The target is a protein annotated as "plasmid stabilization system".

Target sequence: MKVVWTFEAKKSFNGILGYLMEVWTQKEALAFIDLVEDTIEKIKDNPEMFKVSQYNGASREAHITKHTTMFYRILDELIEVEYFWGNFQNPDKIEKLLS

Starting nanobody, numbered sequentially along the chain: EVQLVESGGGLVQPGGSLRLSCAASGFTFNSSDIIHWVRRAPGKGEELVARINLGLGSTYYADSVKGRFTISADISKNTAYLQMNSLRVEDTAVYYCARFTTSFDYDGSVGLIEHWGQGTLVTVSS

All structures and binding outcomes described here were computed, and none was measured.

## Step 1: Ile34 and Asp105

Swapping the binder's isoleucine 34 to phenylalanine and aspartate 105 to tyrosine gave better predicted binding than the start. In CDR1, Ile34 had only grazed the target's Asn14 and Gly18, whereas Phe34 lay against both and reached Met21. A helical glycine leaves a shallow hollow, which plausibly suited the ring. In CDR3, Tyr105 gained a backbone hydrogen bond to target Trp5. Either swap could have helped, and both went into the working design.

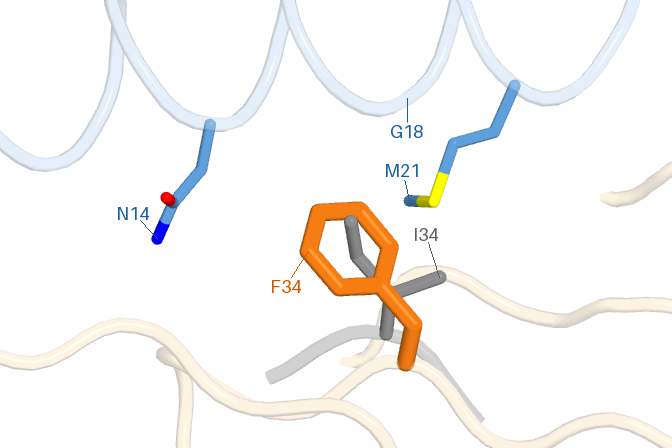
Isoleucine 34 (gray) to phenylalanine (orange), with target Asn14, Gly18 and Met21 in blue. These views use one predicted model apiece and draw its polar contacts as dashes; the description keeps to bonds found in a majority of the models.

## Step 2: Phe104 and Tyr106

For phenylalanine 104 to tryptophan with tyrosine 106 to phenylalanine, the computed verdict was much worse binding. Binder Phe104 had nestled among target Trp5, Lys10 and Phe13, while Tyr106 leaned on target Lys2 and paired its backbone with Val3. The variant could not be placed reliably, so its contacts offered no explanation, and it was dropped.

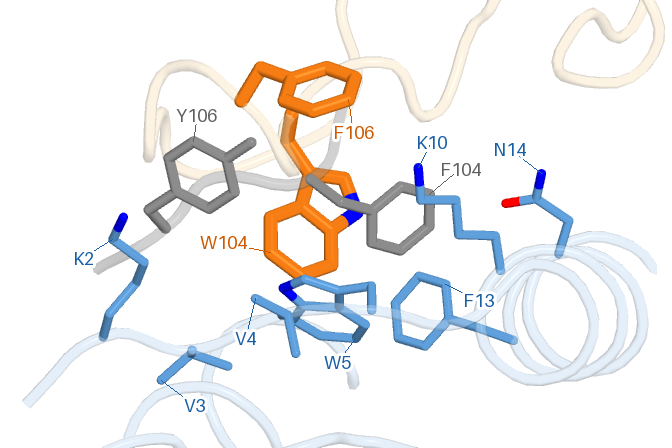
Phenylalanine 104 to tryptophan and tyrosine 106 to phenylalanine, overlaid on the earlier pose near target Lys2, Val3, Trp5, Lys10 and Phe13.

## Step 3: Tyr106 and Val110

With tyrosine 106 changed to glutamate and valine 110 to proline, predicted binding was far weaker than for the working design. Binder Val110 had covered the target's hydrophobic Trp5, Phe13 and Ile33 and made a backbone hydrogen bond to Glu37. Proline lacks an amide hydrogen and constrains a loop, so it may have upset that arrangement, but no dependable model of the complex emerged.

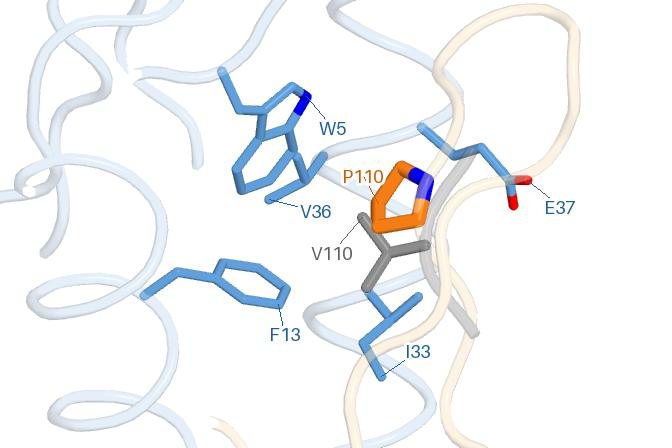
Valine 110 to proline, with target Trp5, Phe13, Ile33 and Glu37.

## Step 4: Ser31 and Ser32

Introducing serine 31 to glycine and serine 32 to arginine greatly loosened the working design's predicted grip. Both CDR1 serines had brushed target Asn14. Gly31 made no lasting contact, and Arg32 still only brushed it despite its length. Binder Phe100 picked up target Gln26, but CDR3 lost its hydrogen bond to target Trp5 and its contact with Lys2, so the cost may have been indirect.

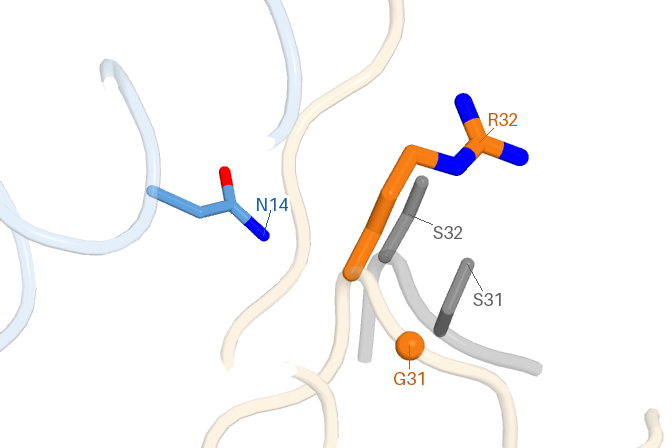
Serine 32 to arginine and serine 31 to glycine, with target Asn14.

## Step 5: Ser32 and Gly55

This variant changed serine 32 to threonine and glycine 55 to alanine, and was computed to be strongly destabilizing for binding. Thr32 skimmed target Lys10 and Asn14, and Ala55 in CDR2 stayed at the fringe of target Lys11. Binder Asn53 gained a hydrogen bond to the backbone of target Asn14, while binder Thr102 lost its snug fit against that residue. These small shifts did not explain so large a drop.

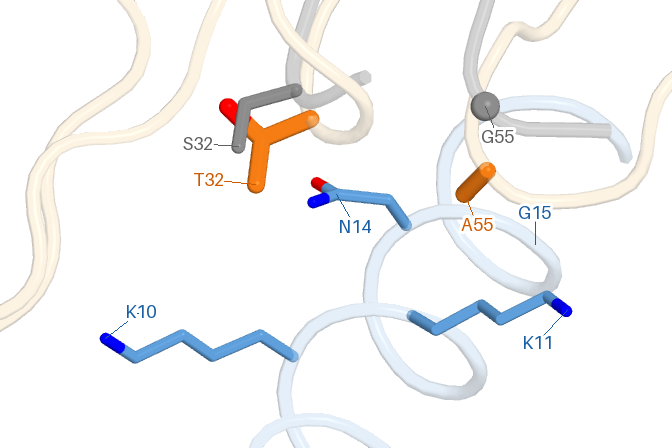
Serine 32 to threonine and glycine 55 to alanine, with target Lys10, Lys11, Asn14 and Gly15.

## Step 6: Arg51 and Thr102

Arginine 51 to valine with threonine 102 to tyrosine was predicted to leave the nanobody far less able to bind. Valine, short and uncharged, gave up arginine's contact with target Glu22. Tyr102 reached target Leu17 and Ile33 but forfeited threonine's hydrogen bond to Asn14. Hydrogen bonds to target Trp5 and Gln26 also disappeared, and the new hydrophobic contact apparently could not repay those losses.

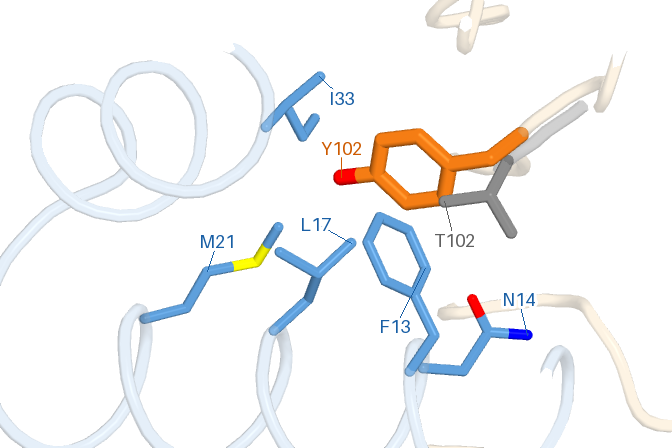
Threonine 102 to tyrosine, with target Asn14, Leu17 and Ile33.

## Step 7: Gly108 and Val110

Modelling glycine 108 to tryptophan with valine 110 to phenylalanine suggested much poorer binding. Gly108 had sat just within reach of target Val3, Trp5, Glu37 and Ile40, beside the hydrophobic patch held by binder Val110. Two large rings may have overcrowded this part of CDR3, though there was no trustworthy bound structure to check that against.

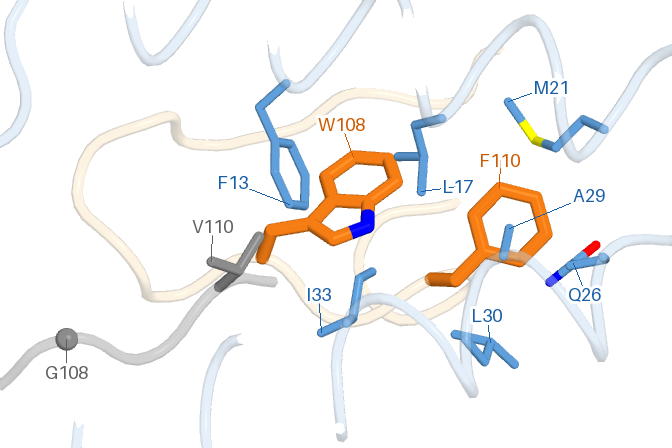
Valine 110 to phenylalanine and glycine 108 to tryptophan, overlaid on the earlier pose near target Phe13, Leu17, Leu30 and Ile33.

## Step 8: Ser32 and Thr102

On swapping serine 32 to alanine and threonine 102 to asparagine, predicted binding worsened sharply. Both original residues had faced target Asn14, Ser32 loosely and Thr102 through close packing and a hydrogen bond. Asparagine can also form hydrogen bonds, but its different reach and shape may have fitted poorly at 102. The variant's placement was too uncertain to tell.

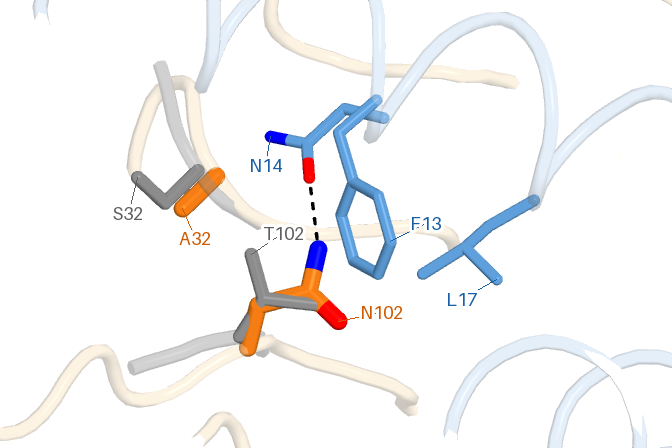
Threonine 102 to asparagine and serine 32 to alanine, with target Phe13, Asn14 and Leu17.

## Step 9: Arg51 and Phe104

With arginine 51 changed to tyrosine and phenylalanine 104 to tryptophan, modelled binding was weaker than for the working design, still that of step 1. Locally, little looked amiss. Tyr51 stayed against target Glu22 and added hydrogen bonds to it and to the Gly18 backbone, while Trp104 retained target Trp5, Lys10 and Phe13. However, binder Tyr105 lost its bond to target Trp5, and Tyr106 came off target Lys2. The larger ring may have nudged its neighbours away from the target's strand.

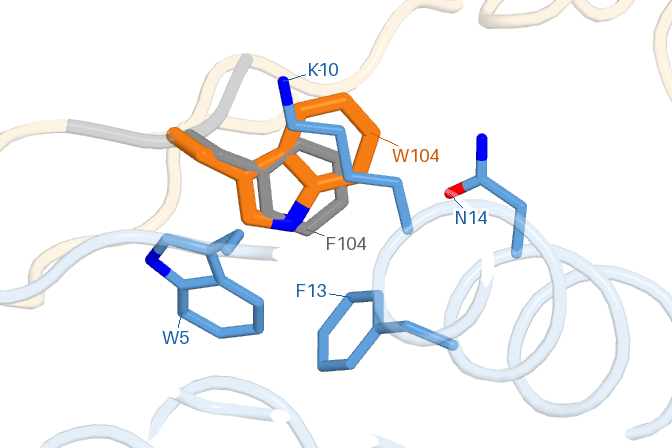
Phenylalanine 104 to tryptophan, with target Trp5, Lys10, Phe13 and Asn14.

## Step 10: Ser32 and Tyr105

Putting serine 32 to asparagine and tyrosine 105 to aspartate into the working design improved its predicted grip. Asn32 formed a hydrogen bond with target Asn14, which the shorter serine had hardly reached. Restoring Asp105 gave up the backbone bond to target Trp5. Elsewhere, contact with target Lys2 lapsed and binder Val110 settled against target Glu37. The new bond between asparagines was a plausible source of the gain, although it was not tested alone. Both swaps were carried forward.

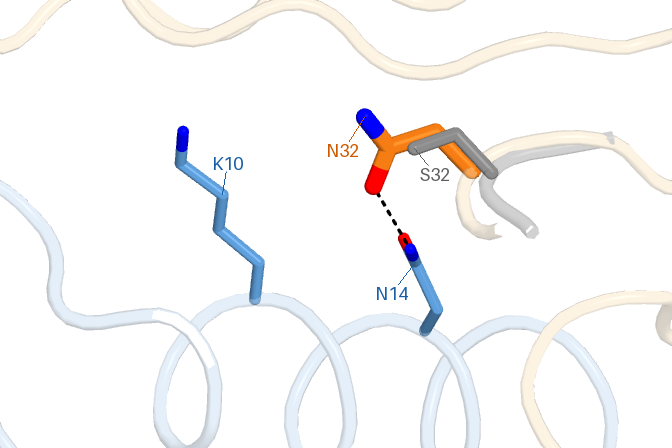
Serine 32 to asparagine, with target Lys10 and Asn14.

## Step 11: Arg51 and Phe104

The swaps here were arginine 51 to tyrosine and phenylalanine 104 to leucine, and the prediction was a greatly destabilized complex. In the updated working design, Arg51 formed a salt bridge with target Glu22 and a hydrogen bond to the Gly18 backbone. Tyrosine could not supply the charge, and leucine offered no ring to target Trp5 and Phe13. Either loss might have mattered, but the new contacts could not be determined.

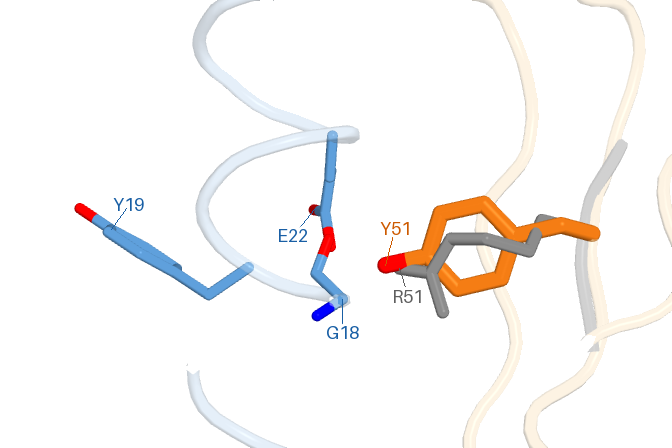
Arginine 51 to tyrosine, overlaid on the earlier pose near target Gly18, Tyr19 and Glu22.

## Step 12: Asn53 and Thr102

Changing asparagine 53 to histidine and threonine 102 to histidine was predicted to make the nanobody much less able to bind. Asn53 had skirted target Asn14 and Gly15, and Thr102 had been hydrogen bonded to that same asparagine. The rings may have been too bulky so close to the helix, although no convincing binding arrangement was found to show it.

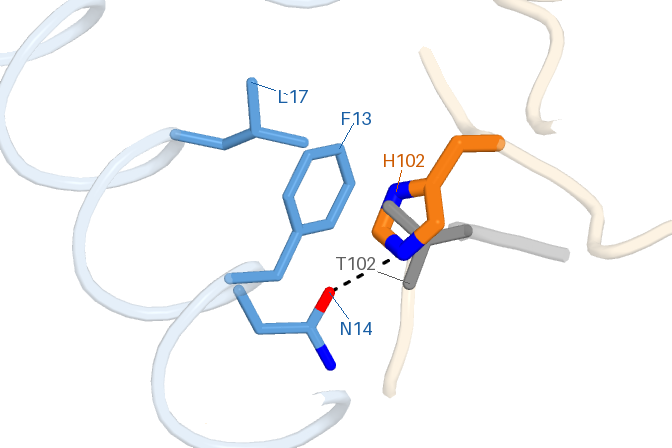
Threonine 102 to histidine, with target Phe13, Asn14 and Leu17.

## Step 13: Ser103 and Tyr106

Modelling serine 103 to isoleucine with tyrosine 106 to serine suggested better binding. Ser106 gave up tyrosine's contact with target Val4 but kept the main-chain pairing with Val3, so the ring appeared dispensable. Binder Asp105 gained a backbone bond to target Trp5, while Val110 eased away from target Glu37. Position 103 had no persistent contact before or after. Isoleucine favors an extended backbone and might have helped align the loop with the target's strand, but its contribution was not isolated. Both swaps joined the working design.

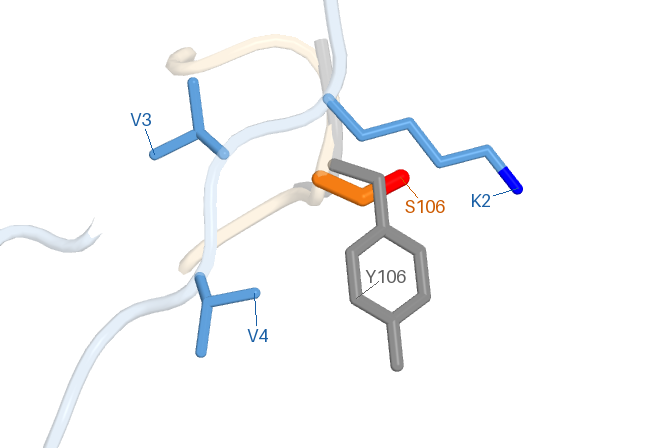
Tyrosine 106 to serine, with target Lys2, Val3 and Val4.

## Step 14: Phe34 and Asp105

For phenylalanine 34 to leucine with aspartate 105 to serine, the computed verdict was worse binding. Leu34 only grazed target Asn14, Gly18 and Met21, where the ring had rested firmly. Ser105 preserved the backbone bond to target Trp5. The visible loss was therefore at 34, suggesting that leucine covered this helix face less well.

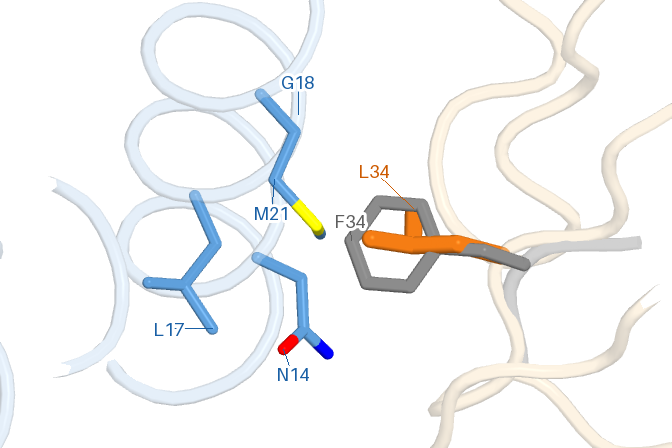
Phenylalanine 34 to leucine, with target Asn14, Leu17, Gly18 and Met21.

## Step 15: Asn32 and Phe34

With asparagine 32 changed to leucine and phenylalanine 34 to glutamine, predicted binding fell far below that of the working design. Leu32 lay against target Lys10 and bonded to Asn14 through the backbone. Gln34 found a hydrogen bond to the target's Asn14 backbone but lost the ring's packing across Asn14, Gly18 and Met21, and binder Thr102 also sat less snugly. A polar contact seemed a poor substitute for that buried surface.

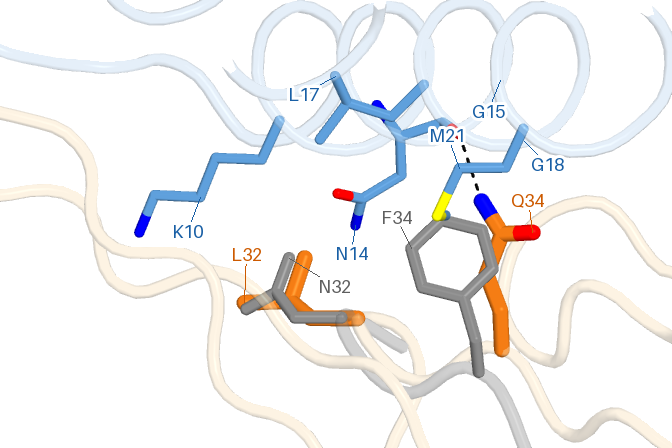
Phenylalanine 34 to glutamine and asparagine 32 to leucine, with target Lys10, Asn14, Gly18 and Met21.

## Step 16: Phe34 and Leu112

Introducing phenylalanine 34 to methionine and leucine 112 to phenylalanine greatly loosened the modelled grip. Met34 held target Met21 but let go of Asn14 and Gly18. In CDR3, Leu112 had rested on target Leu30, and Phe112 extended this to Leu17, Met21, Gln26 and Ile33. The broader contact did not rescue the pair, perhaps because the ring at 34 mattered more or because the added bulk carried its own cost.

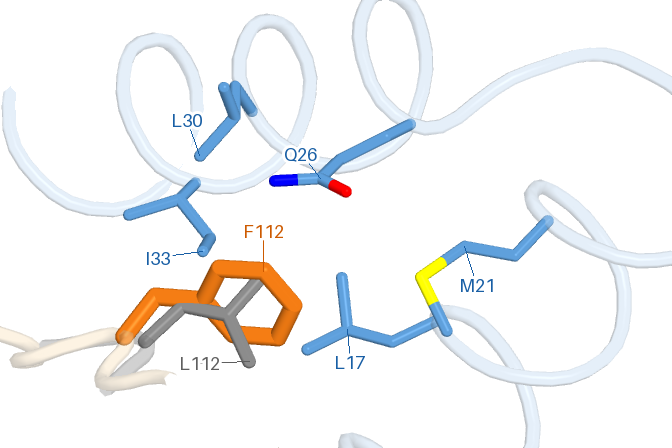
Leucine 112 to phenylalanine, with target Leu17, Met21, Gln26, Leu30 and Ile33.

## Step 17: Phe104 and Ser106

This variant combined phenylalanine 104 to tryptophan with serine 106 to alanine, and was computed to be destabilizing for binding. Trp104 kept target Trp5 and Lys10 but lost Phe13, and Ala106 no longer paired with target Val3. Backbone bonds from binder Asp105 and Asp107 to target Trp5 and Lys44 gave way to bonds from binder Gly108 and Ser109 to target Trp5 and Glu37. Since alanine has the same backbone groups as serine, the loop had probably shifted.

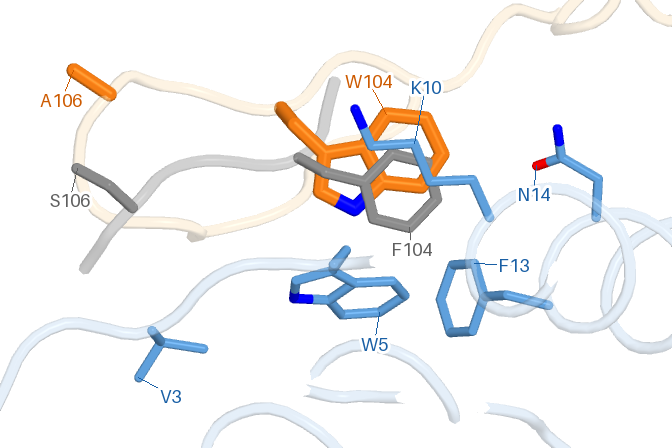
Phenylalanine 104 to tryptophan and serine 106 to alanine, with target Val3, Trp5, Lys10 and Phe13.

## Step 18: Leu56 and Glu114

Leucine 56 to aspartate with glutamate 114 to leucine was predicted to leave the nanobody less able to bind. In CDR2, Leu56 had lain against target Lys11. Asp56 made only glancing contact with that lysine and target Gly15, and formed no salt bridge despite its charge. Leu114 lost glutamate's faint touch on target Gln26, and binder Leu112 slipped off target Leu30. Reduced nonpolar packing was a likely cost.

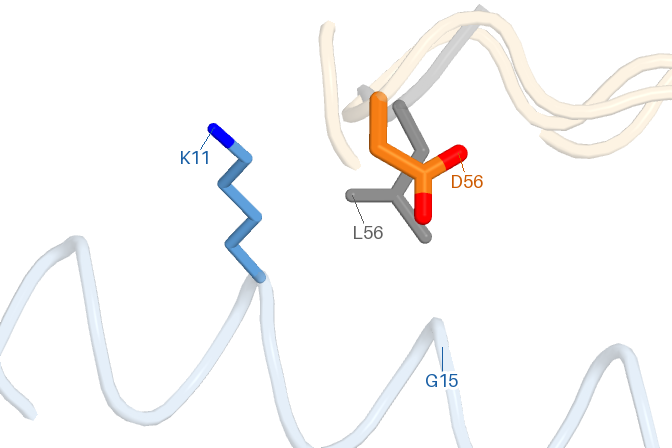
Leucine 56 to aspartate, with target Lys11 and Gly15.

## Step 19: Leu56 and Asp105

Modelling leucine 56 to tryptophan with aspartate 105 to tyrosine suggested poorer binding. Trp56 stayed against target Lys11, added a hydrogen bond to its backbone and covered Gly15 as well. Tyr105 kept the backbone bond to target Trp5. These contacts did not account for the decline, and neither swap was kept.

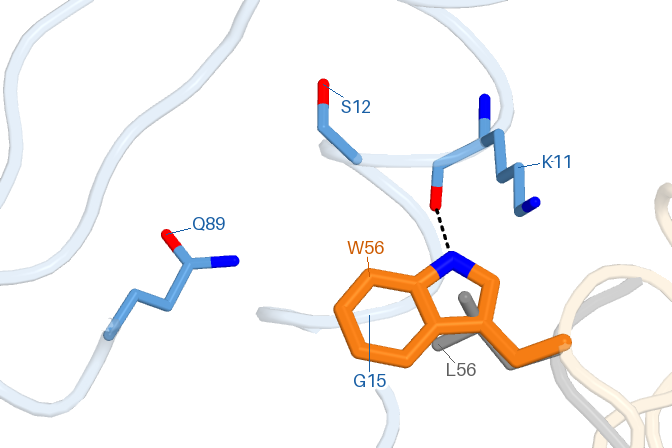
Leucine 56 to tryptophan, with target Lys11, Ser12, Gly15 and Gln89.

## The final design and what the target wants

The best design was that of step 13, with far better predicted binding than the start and a confidently modelled interface. It carried serine 32 to asparagine, isoleucine 34 to phenylalanine, serine 103 to isoleucine and tyrosine 106 to serine. Position 105 had returned to aspartate.

Final sequence: EVQLVESGGGLVQPGGSLRLSCAASGFTFNSNDFIHWVRRAPGKGEELVARINLGLGSTYYADSVKGRFTISADISKNTAYLQMNSLRVEDTAVYYCARFTTIFDSDGSVGLIEHWGQGTLVTVSS

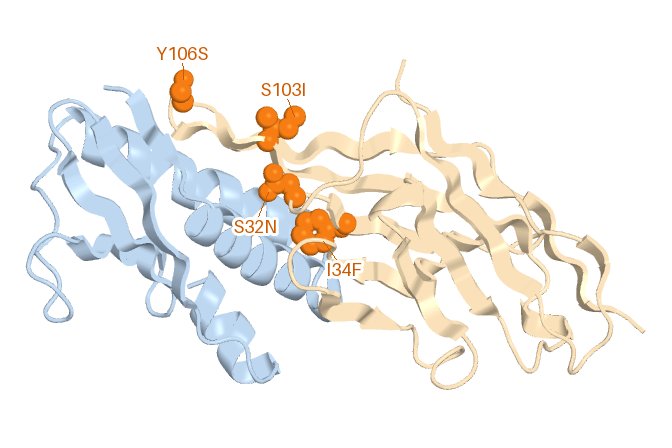
The final complex, with the target pale blue, the binder pale orange and side chains that differ from the start as orange spheres.

Because the swaps came in pairs, preferences at single positions remained inferences. Along the target helix bearing Asn14, the predictions favored compact polar side chains at binder positions 32 and 102, asparagine and threonine, to hydrogen bond with that residue. They also favored phenylalanine at 34 over target Gly18 and Met21, arginine at 51 to pair with target Glu22, and leucine at 56 against target Lys11. Binder Tyr60, never varied, also rested on target Glu22.

In CDR3, they favored Phe104 and Val110 against the target's Trp5 and Phe13, and Leu112 on target Leu30. Binder residues 105 to 107 held target Trp5, Val3 and Lys44 through backbone hydrogen bonds, and serine sufficed at 106 alongside Ile103. The predictions went against variants that removed the ring at 34, replaced Arg51 or Thr102, resized Phe104, or put proline or large rings into the stretch from 108 to 110. Bigger side chains often touched more of the target without improving predicted binding.